The binder, an antibody Fv, covers two helical stretches and the adjoining loops of the phage tail tube protein GTA-gp10. All structures and changes in binding described here are computed predictions, not measurements.

Target: MSAQVAGGGSATKSPNPHRGETALVIDGTTRTLRPTFTALVAAEEELGPLFALVERAGSGQLRLTEMVALFWHCIENRDGLTREMVGNAVSERGLAAATKPLRALLAAILQGK

Starting design: VH: QVQLVQSGAEVKKPGSSVKVSCKASGGTFSDFSISWVRQAPGQGLEWMGWIIVMVGLTNYAQKFQGRVIITADESSNTAYMELNSLKSEDTAVYYCAKLEVVTDSYNPKYGTMVMDIWGQGTMVTVSS VL: DIVLTQTPLSLPVSLGDQASISCRSSQSLLDSGGNNRLHWYLQKPGQSPKLLIYKASNRASGVPDRFSGSGSGTDFTLKISRVEAEDLGVYFCSQTSPSGPYTFGAGTKLELK

Structure prediction before any mutation:
Amino acid sequence: MSAQVAGGGSATKSPNPHRGETALVIDGTTRTLRPTFTALVAAEEELGPLFALVERAGSGQLRLTEMVALFWHCIENRDGLTREMVGNAVSERGLAAATKPLRALLAAILQGK
Amino acid sequence: QVQLVQSGAEVKKPGSSVKVSCKASGGTFSDFSISWVRQAPGQGLEWMGWIIVMVGLTNYAQKFQGRVIITADESSNTAYMELNSLKSEDTAVYYCAKLEVVTDSYNPKYGTMVMDIWGQGTMVTVSS
Amino acid sequence: DIVLTQTPLSLPVSLGDQASISCRSSQSLLDSGGNNRLHWYLQKPGQSPKLLIYKASNRASGVPDRFSGSGSGTDFTLKISRVEAEDLGVYFCSQTSPSGPYTFGAGTKLELK
Repeated sequence: MSAQVAGGGSATKSPNPHRGETALVIDGTTRTLRPTFTALVAAEEELGPLFALVERAGSGQLRLTEMVALFWHCIENRDGLTREMVGNAVSERGLAAATKPLRALLAAILQGK
Repeated sequence: QVQLVQSGAEVKKPGSSVKVSCKASGGTFSDFSISWVRQAPGQGLEWMGWIIVMVGLTNYAQKFQGRVIITADESSNTAYMELNSLKSEDTAVYYCAKLEVVTDSYNPKYGTMVMDIWGQGTMVTVSS
Repeated sequence: DIVLTQTPLSLPVSLGDQASISCRSSQSLLDSGGNNRLHWYLQKPGQSPKLLIYKASNRASGVPDRFSGSGSGTDFTLKISRVEAEDLGVYFCSQTSPSGPYTFGAGTKLELK
């Protein structure tokens, strides 16, 4: 199934930064990243304690697979997406180009600690 | 080999601001987190906050929230700590320190930050 | 905030003595991975603090084996088996728990009798 929004609900609404939302472009489509409680619990089950993840990011020890996993769990609408597609989007833009969405997610983790 | 060199001593009046610099040499500055710690004369150490340089994300101790601004400039490999609305009790030596994550050898997802490399300190005196 | 209580605050010694410094935490510092987020720093006169022990019991690079750390949870001890002149200064315990700001103990001054 293709990963696009159709009909009455919009999956591509502009992110609301007051709710910690940001965006990542994957295969030309903007995907909202929304670090909800449910998303962060799922991320923590895979990545370990999320505060420790913030610490690894601060020492240059955040692995690409960890960044992809964090983005994956926080994507609001994953219809038609795979981890590989998220990984390709991050790799093609470079790790530095993913800085803004990464900062937003890490900030949300700090606020919820 | 990473080194941190801080700006020189400053004398300030109450109500003014100070901005202390912390220039890094060695390593890759964008991978650093820089912590700021102060020590009033004859007193212990007090953590103020840190910055993750790569993302510009800061974390401040609540005591300093609203008065402290920690920034980093990647083009000059320099971190800054600005403290506003200075009072006489802000008289202290201000240190920057590079944070390092020390991980669990059995599970690398478990680690913690330590302040491994410290600058030489900057004396800030607040007096009328 | 996590309060770290060091005892004693002043420890007069003769060279060659064994020294023991206690740090008690208001909350457990043991993380879910079984690591204690408790560290020891030494500040020699006129110098910046230096990392001595991390994660309760691990010596930092270049630290002599006469220094040892022990303890878990809320109670921690730093021992010096034979005090040398270069060991004089102020010892601080420090914690890096995600539950709040990093904090330090008040310090223990190791000084000659």

Binder residues are marked HC (heavy chain) or LC (light chain), and unmarked residues belong to the target. Numbering is sequential along each chain. In the starting design, the first lead, CDR-H2 lies against the helix spanning T99 to L110, while CDR-H1, CDR-H3 and the LC cover E46 to G60.

## Variant 1

With HC T103Q, HC K109R and HC T112V, all in CDR-H3, predicted binding is about the same. The longer HC Q103 turns a marginal contact with Q61 into packing and a hydrogen bond. HC R109 repeats the lysine's contacts with E46, L47 and R56, and HC 112 still only grazes E55. The added bond brings no evident benefit, and the starting design remains the current lead.

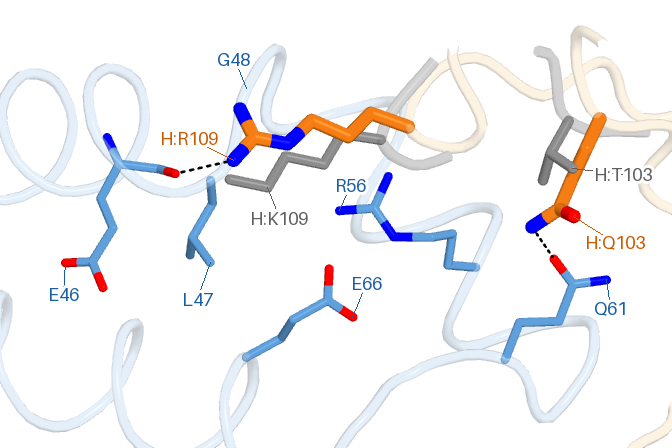
HC K109R and HC T103Q near E46, R56 and Q61, with old side chains gray, new ones orange and target residues blue. Dashes in these pictures mark polar contacts in a single prediction; the discussion ignores those that don't recur across predictions.

## Variant 2

HC F32Y and HC M113W make predicted binding stronger. In CDR-H3, HC M113 simply packs against E55, whereas the tryptophan covers E55 and G58 and hydrogen-bonds to E55 and S59. Its flat ring and NH donor plausibly suit a helix surface left open by glycine. HC 32 skims G58 either way, so the contacts point to the tryptophan, though neither mutation is tested alone. Both are carried forward.

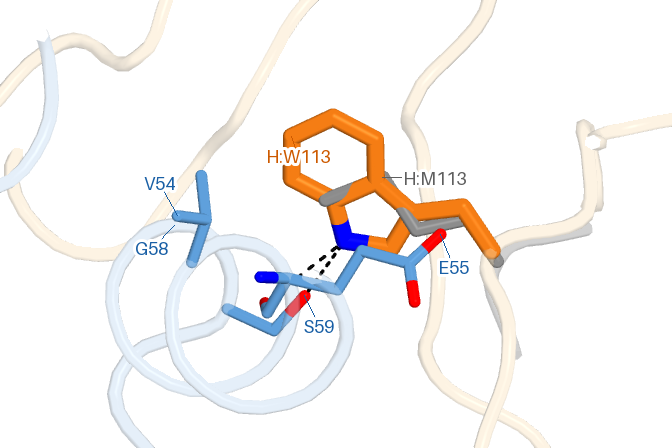
HC M113W beside V54, E55, G58 and S59.

## Variant 3

Adding HC T112V, LC G33V and LC S99K gives stronger predicted binding. In CDR-L1, LC V33 rests on P49, a nonpolar pairing that glycine does not offer. HC 112 stays marginal at E55, and LC 99 makes no lasting contact. Elsewhere, packing on G48, S59 and R103 grows, while backbone hydrogen bonds to R56 and R103 are lost. The valine at P49 may explain the gain, but the effects are not separated. All three mutations join the current lead.

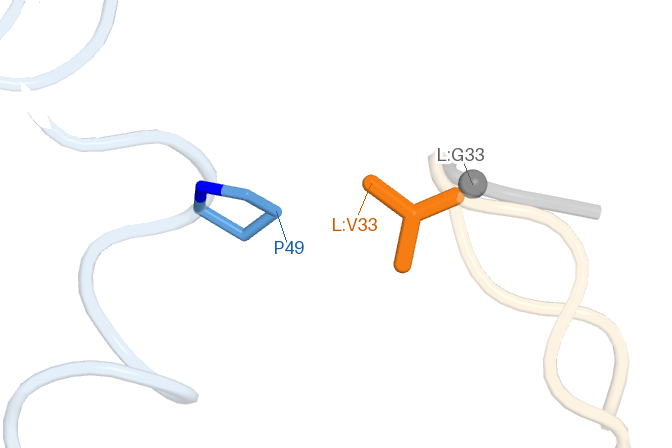
LC G33V beside P49.

## Variant 4

HC D31N and HC M54Q leave predicted binding essentially unchanged. Asparagine packs against G60 as aspartate does, suggesting that the charge is dispensable. HC 54 has only glancing contacts near A57 and T99 with either side chain. Neither mutation is kept.

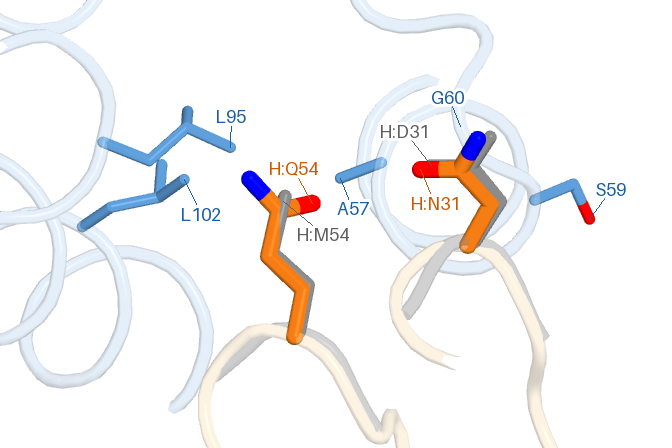
HC D31N and HC M54Q near A57, G60 and L95.

## Variant 5

For HC D31W, HC L57I and LC S32T, predicted binding is weaker. Each position keeps its partners, including R103, L106, A107 and L110 for HC 57. However, HC V55 loses T99 and L102, and HC Y110 loses P49. Isoleucine branches closer to the backbone than leucine and may unsettle CDR-H2, although the other mutations could contribute.

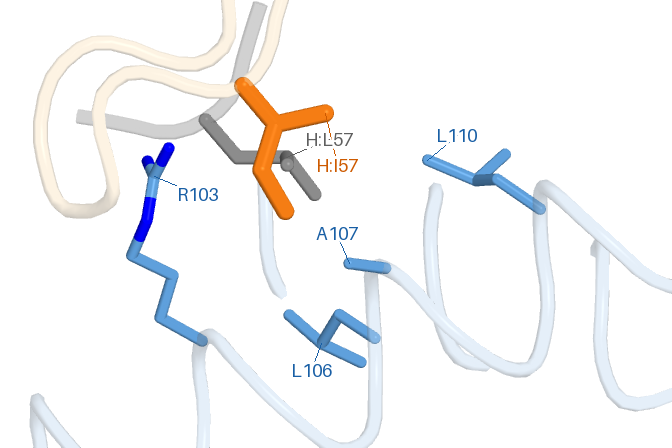
HC L57I beside R103, L106, A107 and L110.

## Variant 6

Combining HC Y32D, HC L57I and LC Y102L yields much weaker predicted binding. HC I57 no longer reaches L110, LC 102 loses its faint contact with E55, and HC 32 remains marginal at G58. HC V55 also slips off T99, and HC W113 off G58. Packing thus thins on both helices, perhaps partly because the tyrosines support neighboring loops.

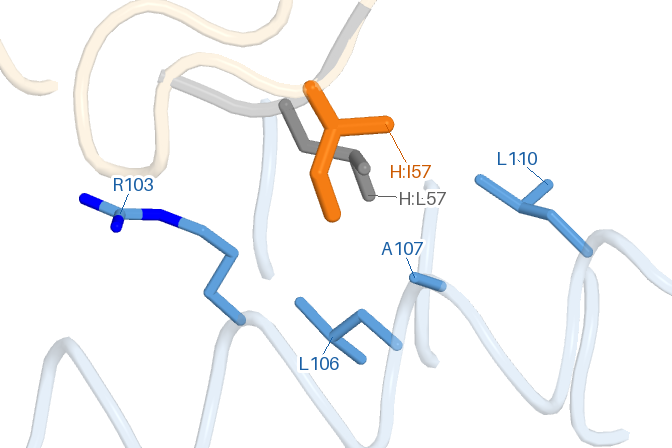
HC L57I along the helix carrying R103, L106, A107 and L110.

## Variant 7

HC D31N accompanies two reversions, HC V112T and HC W113M, and predicted binding is weaker. Methionine still touches E55 and G58 but lacks the tryptophan's hydrogen bonds to E55 and S59. HC N31 gains a backbone bond to G60, and HC 112 remains peripheral. Since variant 4 tolerates HC D31N, the reversions are the likelier cause, with the contacts implicating HC 113.

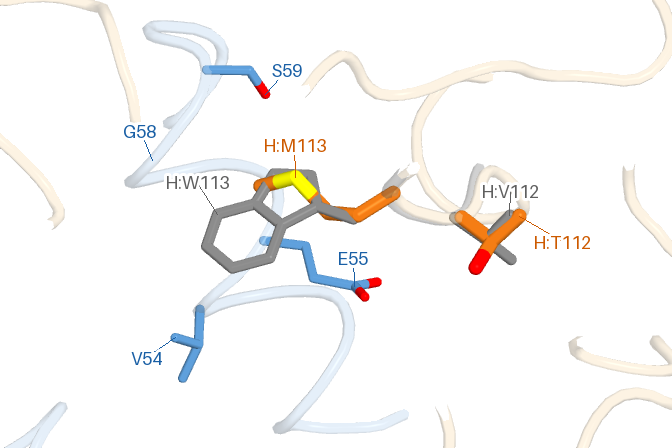
HC W113M and HC V112T near E55, G58 and S59.

## Variant 8

LC R37Y and LC T96H weaken predicted binding. LC R37 forms a salt bridge with E55 that neutral tyrosine cannot replace, and LC 96 loses its slight contact with the same glutamate. LC V33 also leaves P49. The missing charge pair is the most direct explanation, although it is not isolated.

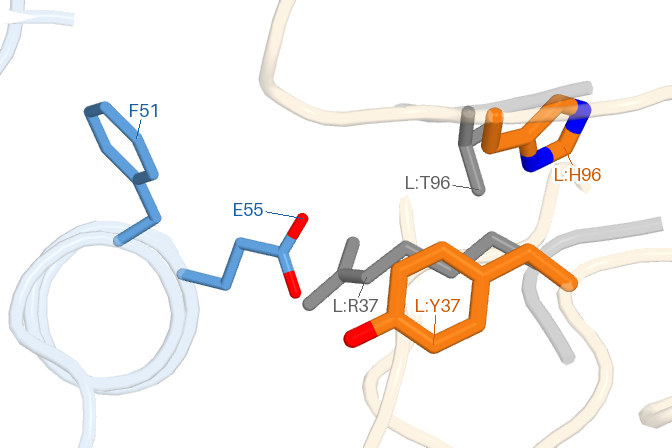
LC R37Y and LC T96H near F51 and E55.

## Variant 9

With HC G56Y, HC L57F and HC Y110H, predicted binding is far weaker. HC Y56 gains packing on R103, but HC F57 sits at L110 and Q111, abandoning the leucine's contacts with R103, L106 and A107. HC W50 loses L110, and HC H110 does not hold G48 and P49 as tyrosine does. The added rings may force CDR-H2 into a poorer fit while CDR-H3 loses an anchor.

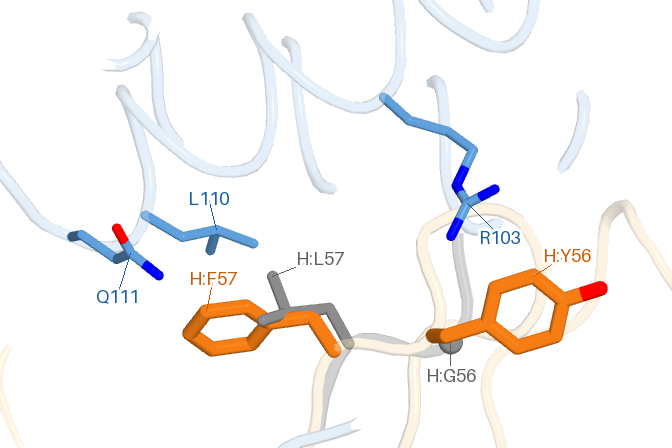
HC L57F and HC G56Y near R103, L110 and Q111, with the old binder superimposed on the new pose.

## Variant 10

HC S33A with HC L57F produces much weaker predicted binding. Alanine keeps the backbone-to-backbone bond with G58 and packs against it, but lacks the hydroxyl for serine's second bond. Phenylalanine loses L106. Both variants with HC F57 fare badly, which suggests that leucine fits this helix better, though each carries other mutations.

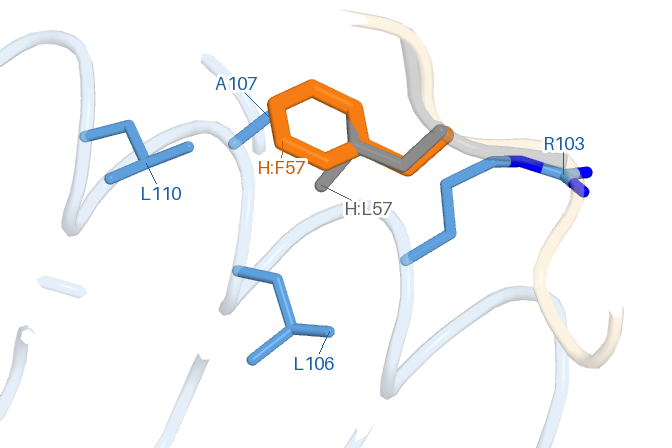
HC L57F beside R103, L106, A107 and L110.

## Variant 11

After HC V55Q and HC Y110I, predicted binding is weaker. Glutamine retains L102 and R103 but trades T99 for L106, bringing a polar group among leucines. HC I110 loses the tyrosine's packing on G48 and P49, a surface that may need a broad ring. Either mutation could account for the decline.

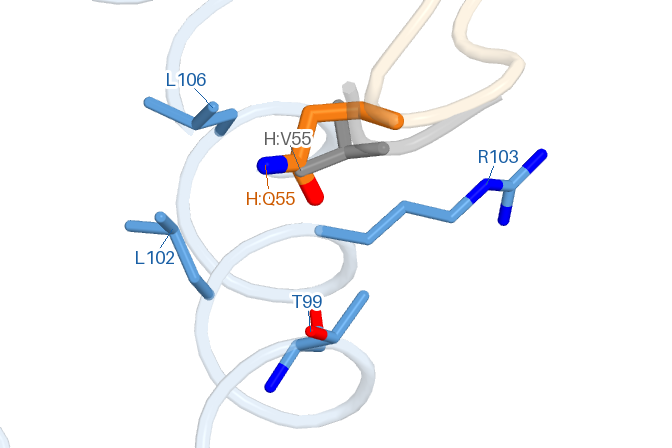
HC V55Q near T99, L102, R103 and L106.

## Variant 12

HC Y32L and LC S32R have little net effect on predicted binding. HC 32 still skims G58. LC R32 forms a salt bridge with E44, where serine only brushes P49, while HC L57 loses R103. A charge pair at the rim may gain little in competition with water. The current lead stands.

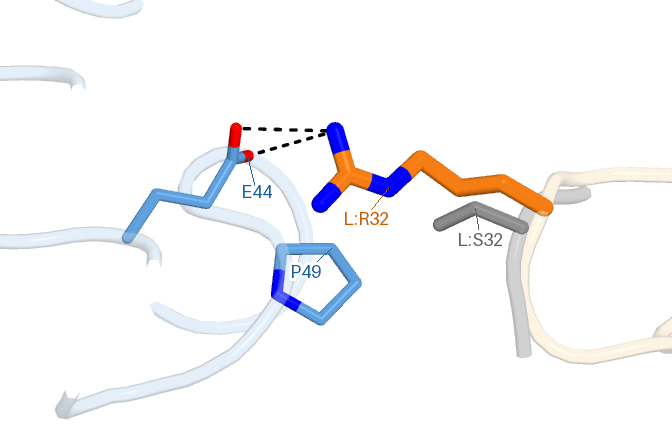
LC S32R near E44 and P49.

## Variant 13

Together, HC D31P, HC Y110H and LC S32N give weaker predicted binding. Proline keeps the contact with G60, and LC 32 loses only a faint one with P49. Histidine at HC 110 again gives up G48 and P49, a plausible cause that new backbone bonds to R56 and S59 elsewhere apparently do not offset.

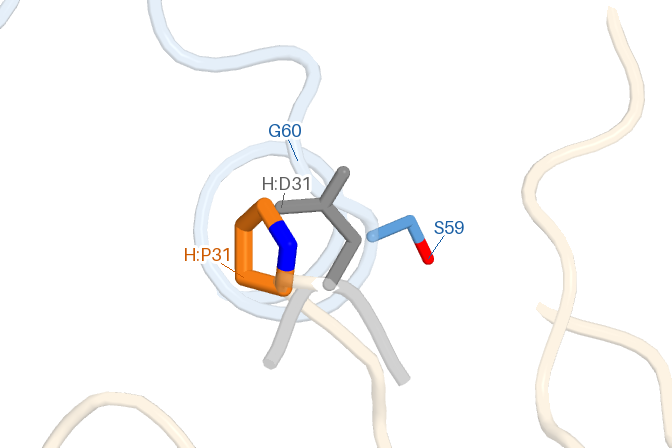
HC D31P beside S59 and G60.

## Variant 14

When HC Y32G, HC V112N and LC S32F are introduced, predicted binding is weaker. The three positions only graze G58, E55 and P49, respectively, both before and after, so the contacts do not explain the result. Added flexibility from glycine next to HC S33 is one possibility.

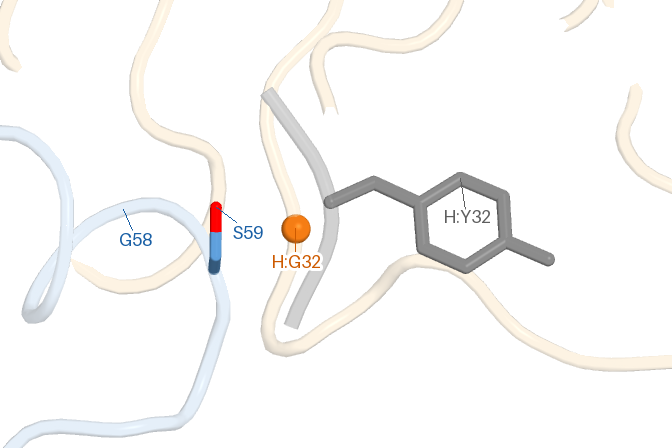
HC Y32G near G58 and S59.

## Variant 15

HC V55D, HC W113V and LC Y102L make predicted binding far weaker. The complex cannot be modelled reliably, so the new contacts are unknown. Judging from the current lead, aspartate would put a charge against L102, valine would remove the ring covering E55 and G58, and leucine would replace a tyrosine bordering E55.

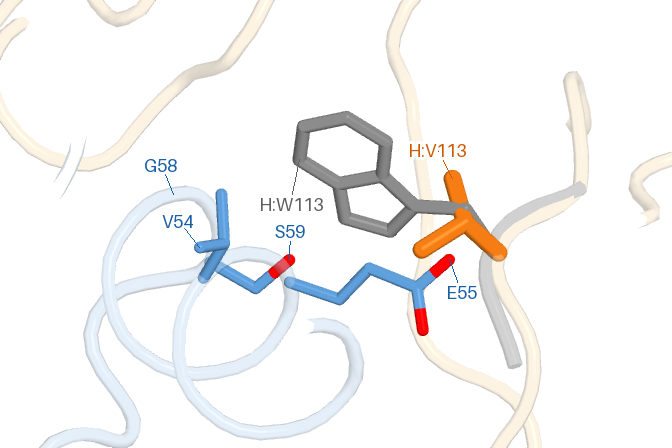
HC W113V near E55, G58 and S59, with the variant superimposed on the earlier design's pose.

## Variant 16

With HC V55I and HC G56D, predicted binding holds roughly steady. Isoleucine preserves valine's packing on T99, L102 and R103 and its backbone bond to R103, consistent with room for a slightly larger aliphatic group. HC D56, like glycine, only brushes R103 and forms no salt bridge. Neither mutation is adopted.

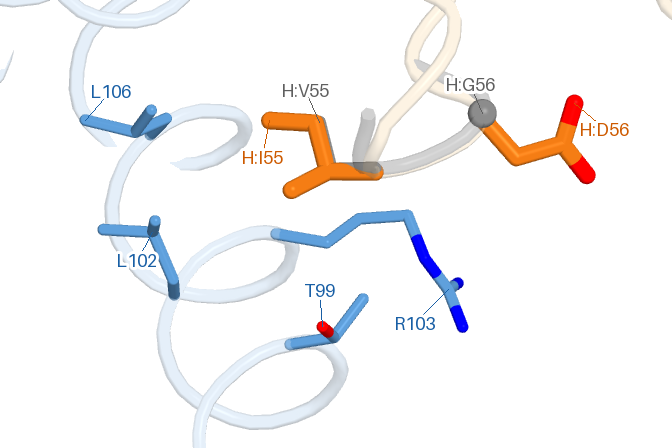
HC V55I and HC G56D near T99, L102, R103 and L106.

## Final design and target preferences

The best design is variant 3, which carries HC F32Y, HC T112V, HC M113W, LC G33V and LC S99K. Its predicted binding is far stronger than that of the starting design, and its interface is modelled with confidence.

Final design: VH: QVQLVQSGAEVKKPGSSVKVSCKASGGTFSDYSISWVRQAPGQGLEWMGWIIVMVGLTNYAQKFQGRVIITADESSNTAYMELNSLKSEDTAVYYCAKLEVVTDSYNPKYGVWVMDIWGQGTMVTVSS VL: DIVLTQTPLSLPVSLGDQASISCRSSQSLLDSVGNNRLHWYLQKPGQSPKLLIYKASNRASGVPDRFSGSGSGTDFTLKISRVEAEDLGVYFCSQTSPKGPYTFGAGTKLELK

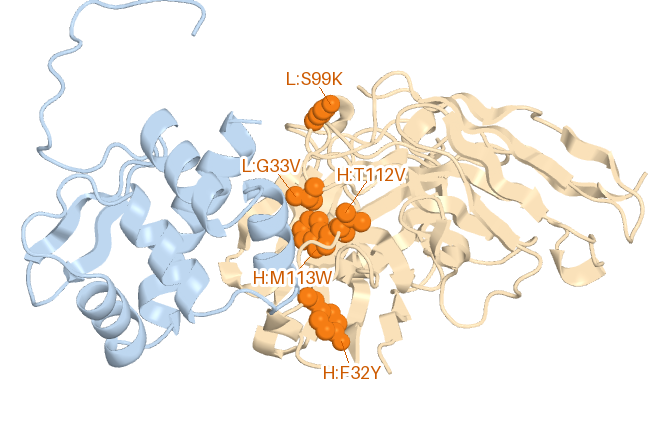
The final complex, with the target pale blue, the binder pale orange and side chains that differ from the start as orange spheres.

Because mutations come in groups, preferences at single positions are inferred. Around E55 to S59, the predictions favor tryptophan at HC 113 for packing and hydrogen bonds, arginine at LC 37 to pair with E55, and serine at HC 33 to bond with the G58 backbone. Along T99 to L110, they favor aliphatic side chains: valine or isoleucine at HC 55 and leucine at HC 57, with HC W50 covering L110. At G48 and P49, they favor tyrosine at HC 110 and a small nonpolar group such as valine at LC 33.

The predictions disfavor designs with polar residues at HC 55, isoleucine or phenylalanine at HC 57, smaller side chains at HC 110 or HC 113, or no charged partner for E55. Extra polar contacts with E44 or Q61 bring no clear predicted gain.